A small helical target poses a chemical problem: a binder must cover nonpolar side chains while finding partners for the charged groups and backbone atoms among them. The target here is a helix-turn-helix domain-containing protein from Mycobacteriaceae, and the binder is a nanobody. All structures and changes in binding described here come from computation, and none has been checked by experiment.

Target sequence: MTERHGCNSPDDSDLLTVQEAATTLRVTDRTVQRYIQQGHLKGVRLPGGRLLRVRRADVEALAKAVAL

Starting nanobody: QVQLVESGGGLVQAGDSLRLSCAASGLTSRLLAQGWFRQAPGREREFVASIRVFSDITYGTDSVKGRFAISRDNAKNTMYLQMNSLKPEDTAVYYCAAVGVTSSREYARYWGQGTQVTVSS

Co-folded model of the target and the binder:
């Protein structure tokens, strides 16, 4: 497993949109929003309160867990 | 925290159909995915099919493509595997599996005890 060189990246580079998370998890945007609502995935709201993000690390952990 | 109970296995002839069910109970509000694996005697357990909870997205192994269909009734927390055009090589113990988030916010995988499917020629 080749590591990515960017371990000191800013926090924004570690955030994914709902759409990017859905692509990674191979589910719909609605399903990602449901995961956040139900506490399966932690949502991060940007300033202004309307933009929803999720941490890349959390999405990757979830993706690994659901890969049966 | 989650119990899985398979049903619907049995002895059938080649070409027959059979539907397996997997009922989930316990902390089911935190289920993320369910799936089926199978194991023939002397062989490793192999993936058959899976479905994401609250999604129409499904996956299936090539050997069952076009013959098996996975579905889920979200209200009943029950997953199904419709098996058509059964072949003797489909003979195996079929195991239900699930992934969920525990009360301590960890991912956990659960297994049922299995149901035998035997397909005679």

Numbering runs sequentially along each chain, without an antibody scheme. Mutations are always in the nanobody, and the target's residues are marked as such.

## Candidate 1: Arg109 to Lys

Arg109 in CDR3 becomes Lys. The starting design, our first running best, has no reliable pose, so the arginine's contacts are unknown. The predicted interaction with the target is essentially unaffected. Lys109 rests against target Leu68, but this exchange of positive side chains brings no advantage and is not kept.

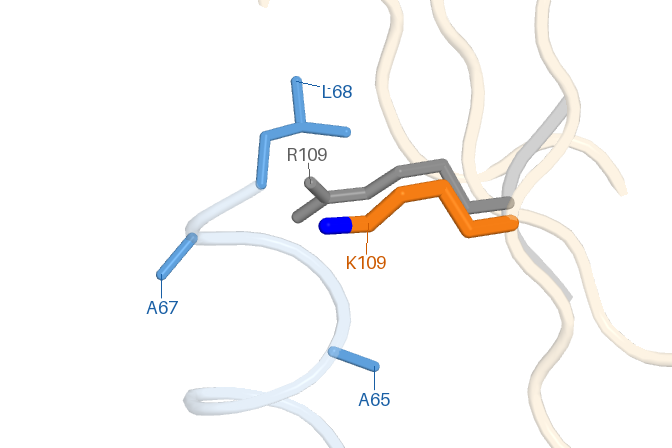
Arg109 to Lys beside target Ala65, Ala67 and Leu68, with the old side chain gray, the new one orange and the target's residues blue. Only one of the repeated predictions is pictured each time, with dashes for its possible hydrogen bonds; the text counts only contacts that most of the models share.

## Candidate 2: Leu31 to Ile

Leu31 in CDR1, also without known contacts, becomes its isomer Ile. This binder is predicted to perform like the running best. Its placement stays uncertain, leaving no contacts to interpret, and Leu31 remains.

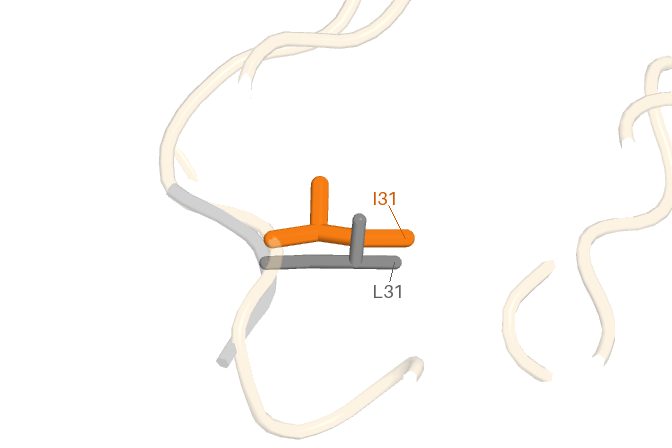
Leu31 to Ile, with no target residue near enough to draw.

## Candidate 3: Arg52 to Asp

Arg52 in CDR2, whose partners are not yet defined, becomes the short, acidic Asp. The mutation weakens predicted binding. Neither version docks convincingly, so contacts cannot explain the loss. Arg52 stays.

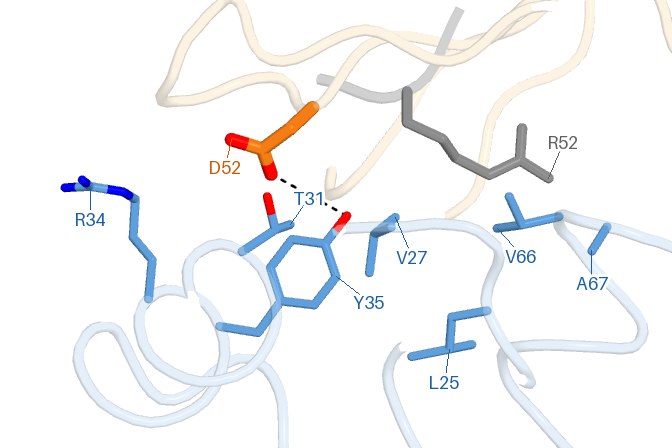
Arg52 to Asp near target Leu25, Val27, Tyr35 and Val66.

## Candidate 4: Gln34 to Met

Gln34 in CDR1, again with no assignable contacts, becomes Met. The modelled interaction benefits, and this variant becomes the running best. Met34 only grazes target Leu68, so direct contact explains little. Replacing an amide with a nonpolar chain may help the neighboring loops settle.

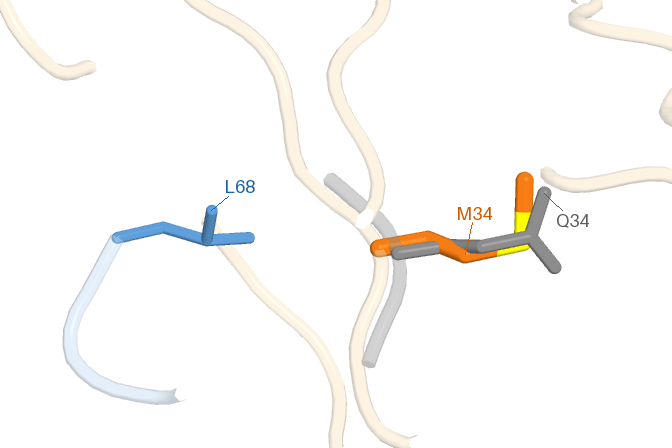
Gln34 to Met beside target Leu68.

## Candidate 5: Arg52 to Asp

Arg52 again becomes Asp, now alongside Met34. Here the arginine hydrogen-bonds to the backbone of target Leu25 and Val66 and lies against target Val27 and Val66. The variant is predicted to fall far short of the running best and is dropped. It has no dependable pose, probably because Asp is too short and cannot donate hydrogen bonds to backbone carbonyls.

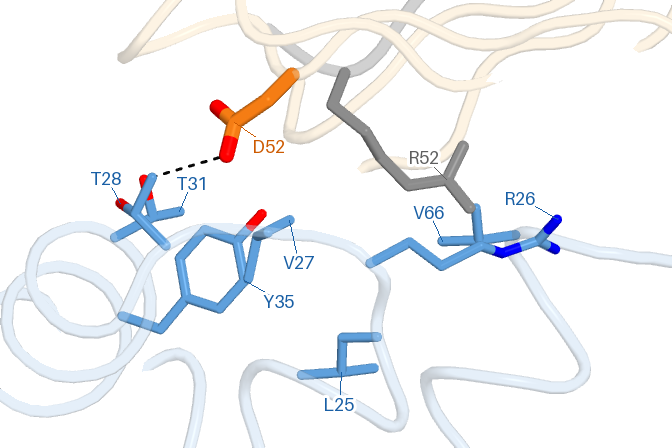
Arg52 to Asp among target Leu25, Arg26, Val27 and Val66.

## Candidate 6: Val99 to Ser

Val99 in CDR3, which packs against target Ala65, Val66 and Leu68, becomes Ser. This greatly strengthens predicted binding and gives a new running best.

Ser99 hydrogen-bonds to the backbone of target Ala65 while still touching that residue and target Leu68. The nanobody also shifts: Leu32 and Val101 reach target Leu62, and Ala33 meets target Leu68. In exchange, Arg30, Phe47 and Arg52 lose their packing against target His40, Leu68 and Val27, respectively. A small hydroxyl-bearing side chain seems to suit the end of this helix, satisfying the backbone and allowing a better fit nearby.

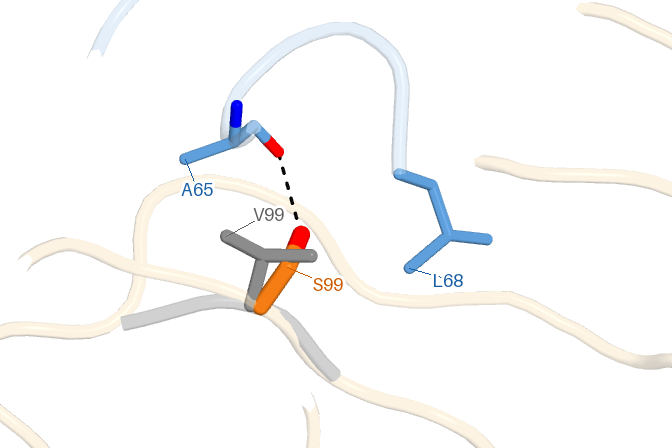
Val99 to Ser at target Ala65 and Leu68, with the old binder overlaid on the new pose.

## Candidate 7: Arg30 to Ser

Arg30 in CDR1, hydrogen-bonded to the backbone of target Gly39, becomes Ser. The computed interaction suffers, so Arg30 stays. Ser30 merely brushes target His40 and is probably too short to supply the bond that arginine makes in this pose.

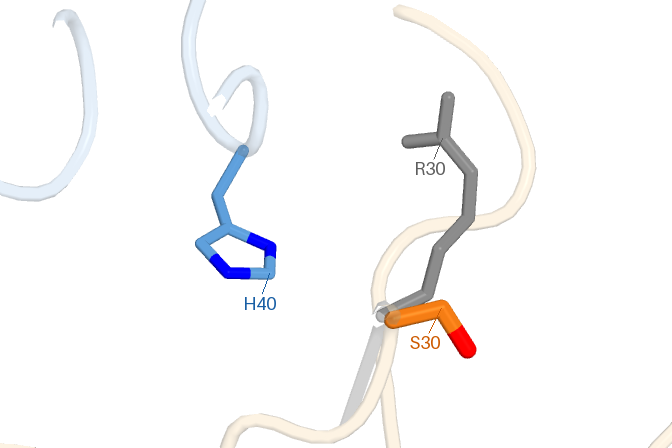
Arg30 to Ser near target His40, with the old binder overlaid on the new pose.

## Candidate 8: Ser99 to Gly, Gly100 to Tyr, Glu106 to His

All three mutations lie in CDR3. Ser99 bonds to the backbone of target Ala65, Gly100 skims the same residue, and Glu106 skims target Ala61. This binder is predicted to underperform the running best by a wide margin and is discarded. No credible pose remains. Losing the serine hydroxyl and adding a bulky ring beside the helix are both plausible causes, but they cannot be separated.

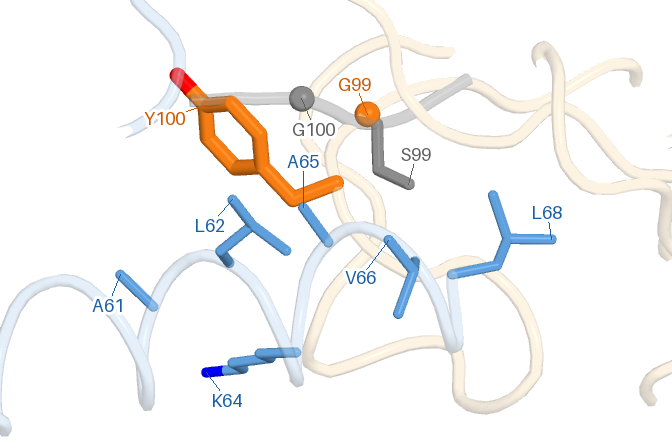
Ser99 to Gly and Gly100 to Tyr, overlaid on the earlier pose near target Ala61, Leu62, Ala65 and Leu68.

## Candidate 9: Gly35 to Asp, Phe54 to Leu, Gly100 to Glu

Gly35 in CDR1 and Gly100 lightly touch target Leu68 and Ala65, respectively, while Phe54 in CDR2 lies against target Arg34, Tyr35 and Gln38. Together the mutations sharply weaken predicted binding, and none is kept. The pose becomes uncertain. Two new carboxylates beside nonpolar residues could be costly, though the smaller side chain at 54 may also contribute.

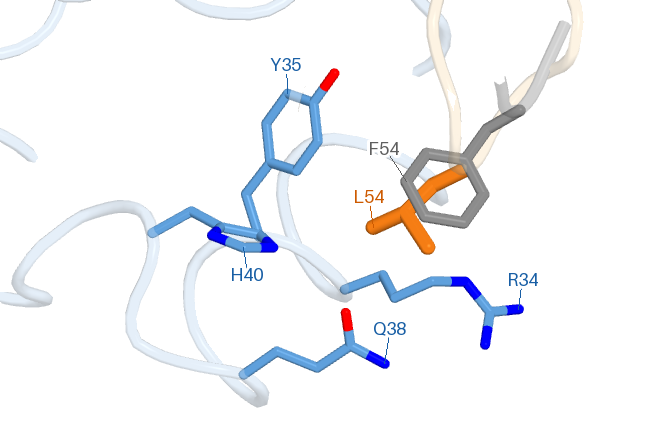
Phe54 to Leu beside target Arg34, Tyr35, Gln38 and His40.

## Candidate 10: Gly35 to Phe, Ala98 to Thr, Gly100 to Ser

Gly35 and CDR3's Ala98 sit at the edge of target Leu68, and Gly100 at the edge of target Ala65. The modelled interaction suffers badly, and the running best stands. The variant has no settled position on the target. Every replacement is larger than the original, which suggests crowding without identifying a culprit.

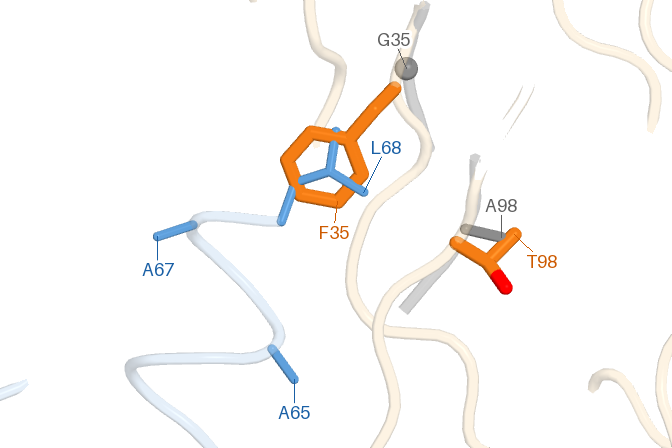
Gly35 to Phe and Ala98 to Thr, overlaid on the earlier pose near target Ala65, Ala67 and Leu68.

## Candidate 11: Tyr107 to Phe

Tyr107 in CDR3, which leans on target Lys64 and Ala65, loses its hydroxyl to become Phe. Predicted performance matches the running best, which is retained. Phe107 keeps both contacts, so the ring appears to do the work.

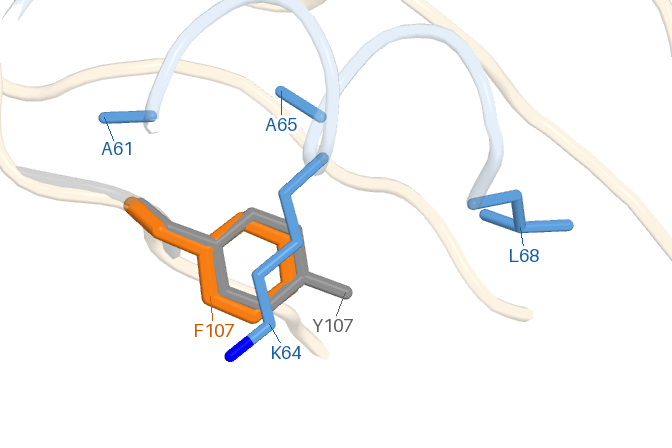
Tyr107 to Phe beside target Ala61, Lys64 and Ala65.

## Candidate 12: Ser50 to Gly, Ser99 to Arg, Tyr107 to Arg

Ser50 in CDR2 grazes target Leu68, Ser99 holds the backbone of target Ala65, and Tyr107 covers target Lys64 and Ala65. The combination greatly weakens computed binding and is set aside. It yields no trustworthy pose. Two long cations may fit poorly against a mostly nonpolar stretch that already carries a lysine, although no mutation is tested alone.

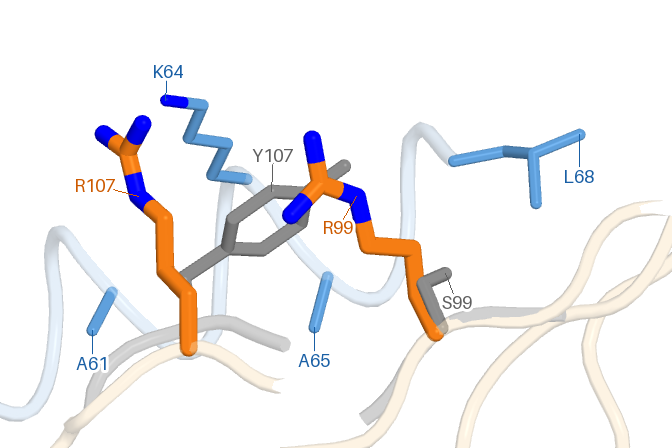
Tyr107 to Arg and Ser99 to Arg, overlaid on the earlier pose near target Lys64, Ala65 and Leu68.

## Candidate 13: Ser29 to Gln, Gly100 to Ala, Arg105 to Leu

Ser29 in CDR1 and Gly100 make marginal contact with target His40 and Ala65, respectively. Arg105 in CDR3 bonds to the backbone of target Gly39 and lies against target Asp58. The predicted interaction suffers heavily, and the set is not kept. Docking becomes unreliable. Leu can neither donate that bond nor complement an acid, making Arg105 to Leu a plausible but unproven cause.

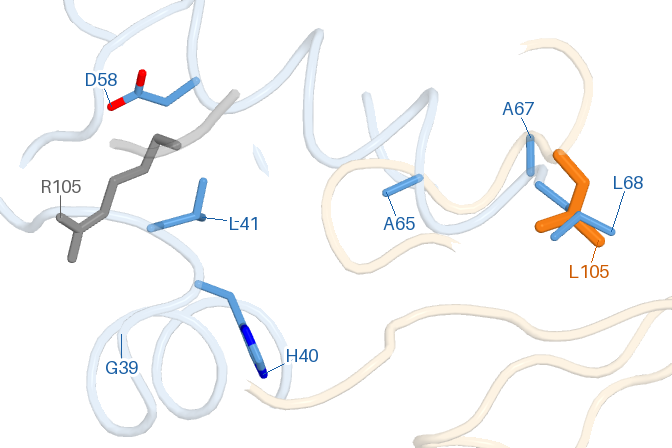
Arg105 to Leu, overlaid on the earlier pose near target Gly39, His40 and Asp58.

## Candidate 14: Phe54 to Ile, Gly100 to Ala, Val101 to Arg

Phe54 packs against target Arg34, Tyr35 and Gln38, Gly100 skims target Ala65, and Val101 in CDR3 touches target His40, Ala61 and Leu62. This binder is predicted to outperform the running best, and all three mutations carry forward.

Ile54 stays against target Arg34 and Tyr35, and its backbone now hydrogen-bonds to that arginine. Ala100 has no stable target contact. Arg101 lies along target Gly39 and His40, bonding to the backbone of the first and also to the histidine.

The pose shifts as well. Arg105 gains a salt bridge with target Asp58, Arg52 a bond to the backbone of target Leu25, and Tyr107 contact with target Leu62. Leu32 leaves target Val66, and Tyr107 leaves target Lys64. The added polar bonds may explain the gain, but credit belongs to the set. Ala100, also present in candidate 13, is evidently tolerable in this company.

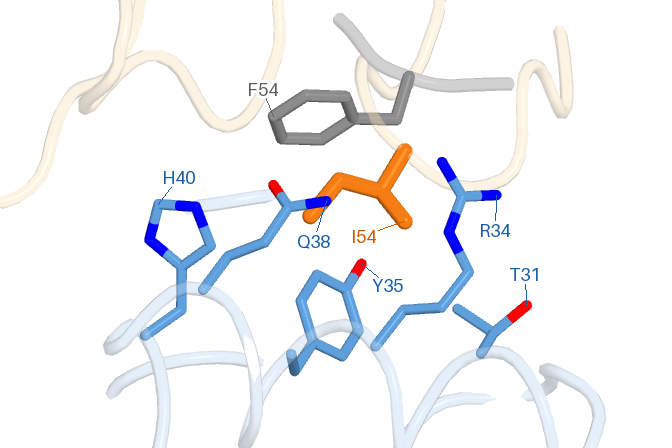
Phe54 to Ile beside target Thr31, Arg34, Tyr35 and Gln38.

## Candidate 15: Arg52 to Tyr, Ser55 to Glu, Arg109 to Lys

Arg52 bonds to the backbone of target Leu25 and touches target Val66. Ser55 in CDR2 brushes target Val27 and Thr31, and Arg109 bonds to the backbone of target Leu68. The mutations weaken predicted binding and are dropped.

Yet Tyr52 and Lys109 preserve those bonds and add packing against target Val27 and Leu68, respectively. Glu55 bonds to target Thr31, and Ile57 reaches target Val27. The contacts do not explain the loss. Since Lys109 alone was neutral earlier, suspicion falls on the CDR2 pair.

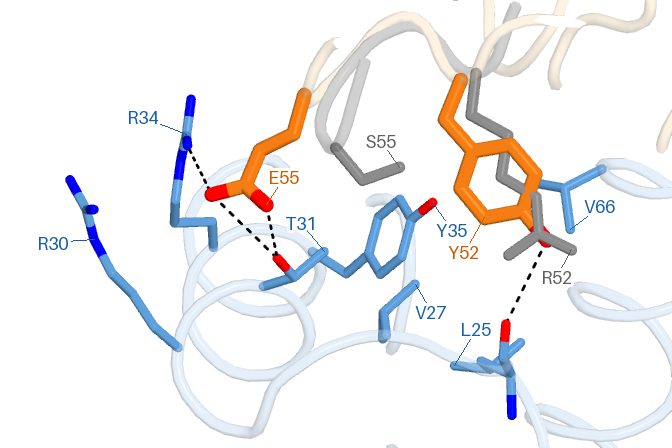
Arg52 to Tyr and Ser55 to Glu near target Leu25, Val27, Thr31 and Val66.

## Candidate 16: Arg30 to Ser

Arg30, which now only grazes target His40, again becomes Ser. The modelled interaction is essentially unaffected, and the running best stands. Ser30 makes the same faint contact, while Arg109 gains packing against target Leu68. Unlike in candidate 7, Arg30 has no bond to target Gly39 to lose, which probably explains the different result.

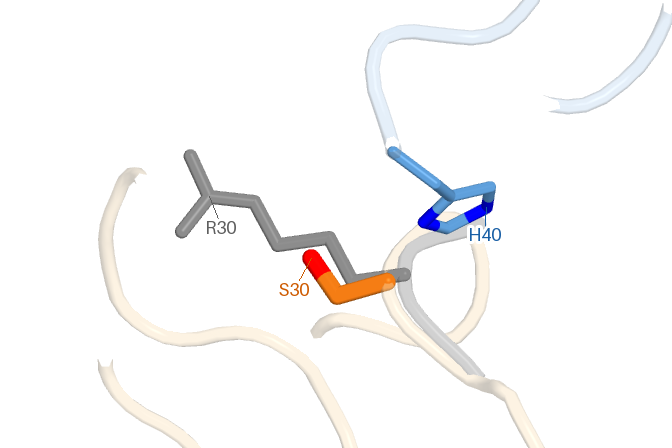
Arg30 to Ser near target His40.

## Candidate 17: Arg30 to Ser, Tyr107 to Phe, Arg109 to Lys

Arg30 skims target His40. Tyr107 bonds to the backbone of that histidine and covers target Ala61, Leu62 and Ala65, while Arg109 bonds to the backbone of target Leu68. This binder is predicted to perform like the running best and does not replace it. Ser30 still skims the histidine, Phe107 keeps the ring's packing, and Lys109 rests on target Leu68. Both hydrogen bonds disappear, suggesting that they contribute little.

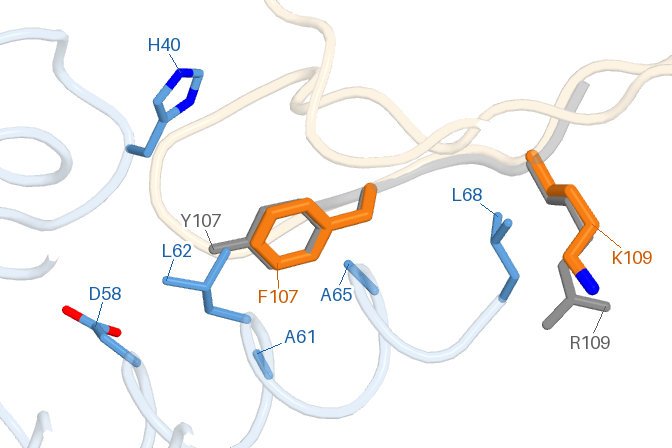
Tyr107 to Phe and Arg109 to Lys near target His40, Leu62, Ala65 and Leu68.

## What the predictions favor

The best design overall is candidate 14, carrying Gln34 to Met, Phe54 to Ile, Val99 to Ser, Gly100 to Ala and Val101 to Arg. Its predicted binding is far better than the start's, with moderate confidence in the modelled interface.

Final sequence: QVQLVESGGGLVQAGDSLRLSCAASGLTSRLLAMGWFRQAPGREREFVASIRVISDITYGTDSVKGRFAISRDNAKNTMYLQMNSLKPEDTAVYYCAASARTSSREYARYWGQGTQVTVSS

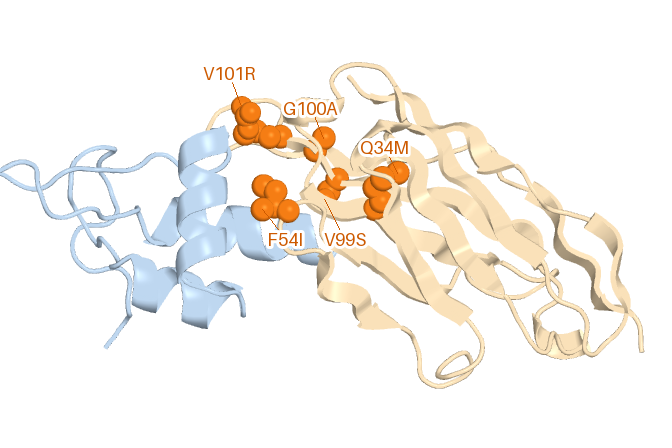
The final complex, with the target pale blue, the binder pale orange and side chains that differ from the start as orange spheres.

The predictions favor hydrogen-bond donors that reach the target's exposed backbone. The clearest cases are a small Ser at 99 for target Ala65 and a long Arg at 52 for target Leu25. Arg101 at target Gly39 and His40, and Arg105 at target Asp58, fit the same preference for matched polar groups, though neither is tested alone.

Nonpolar packing supports these bonds. Leu32 meets target Tyr35, His40 and Leu62, Ala33 meets target Val66 and Leu68, and Ile54 meets target Arg34 and Tyr35. At 107, either Tyr or Phe can cover target Ala61, Leu62 and Ala65. Met is preferred to Gln at 34 despite scant contact, while 109 accepts Arg or Lys, and 30 needs Arg only when it bonds to the target.

The predictions argue against Asp at 52 and, less certainly because the mutations came in groups, against bulk or charge at 35, 99 and 100. Extra contacts alone do not ensure better predicted binding, and each position needs another look whenever the pose shifts.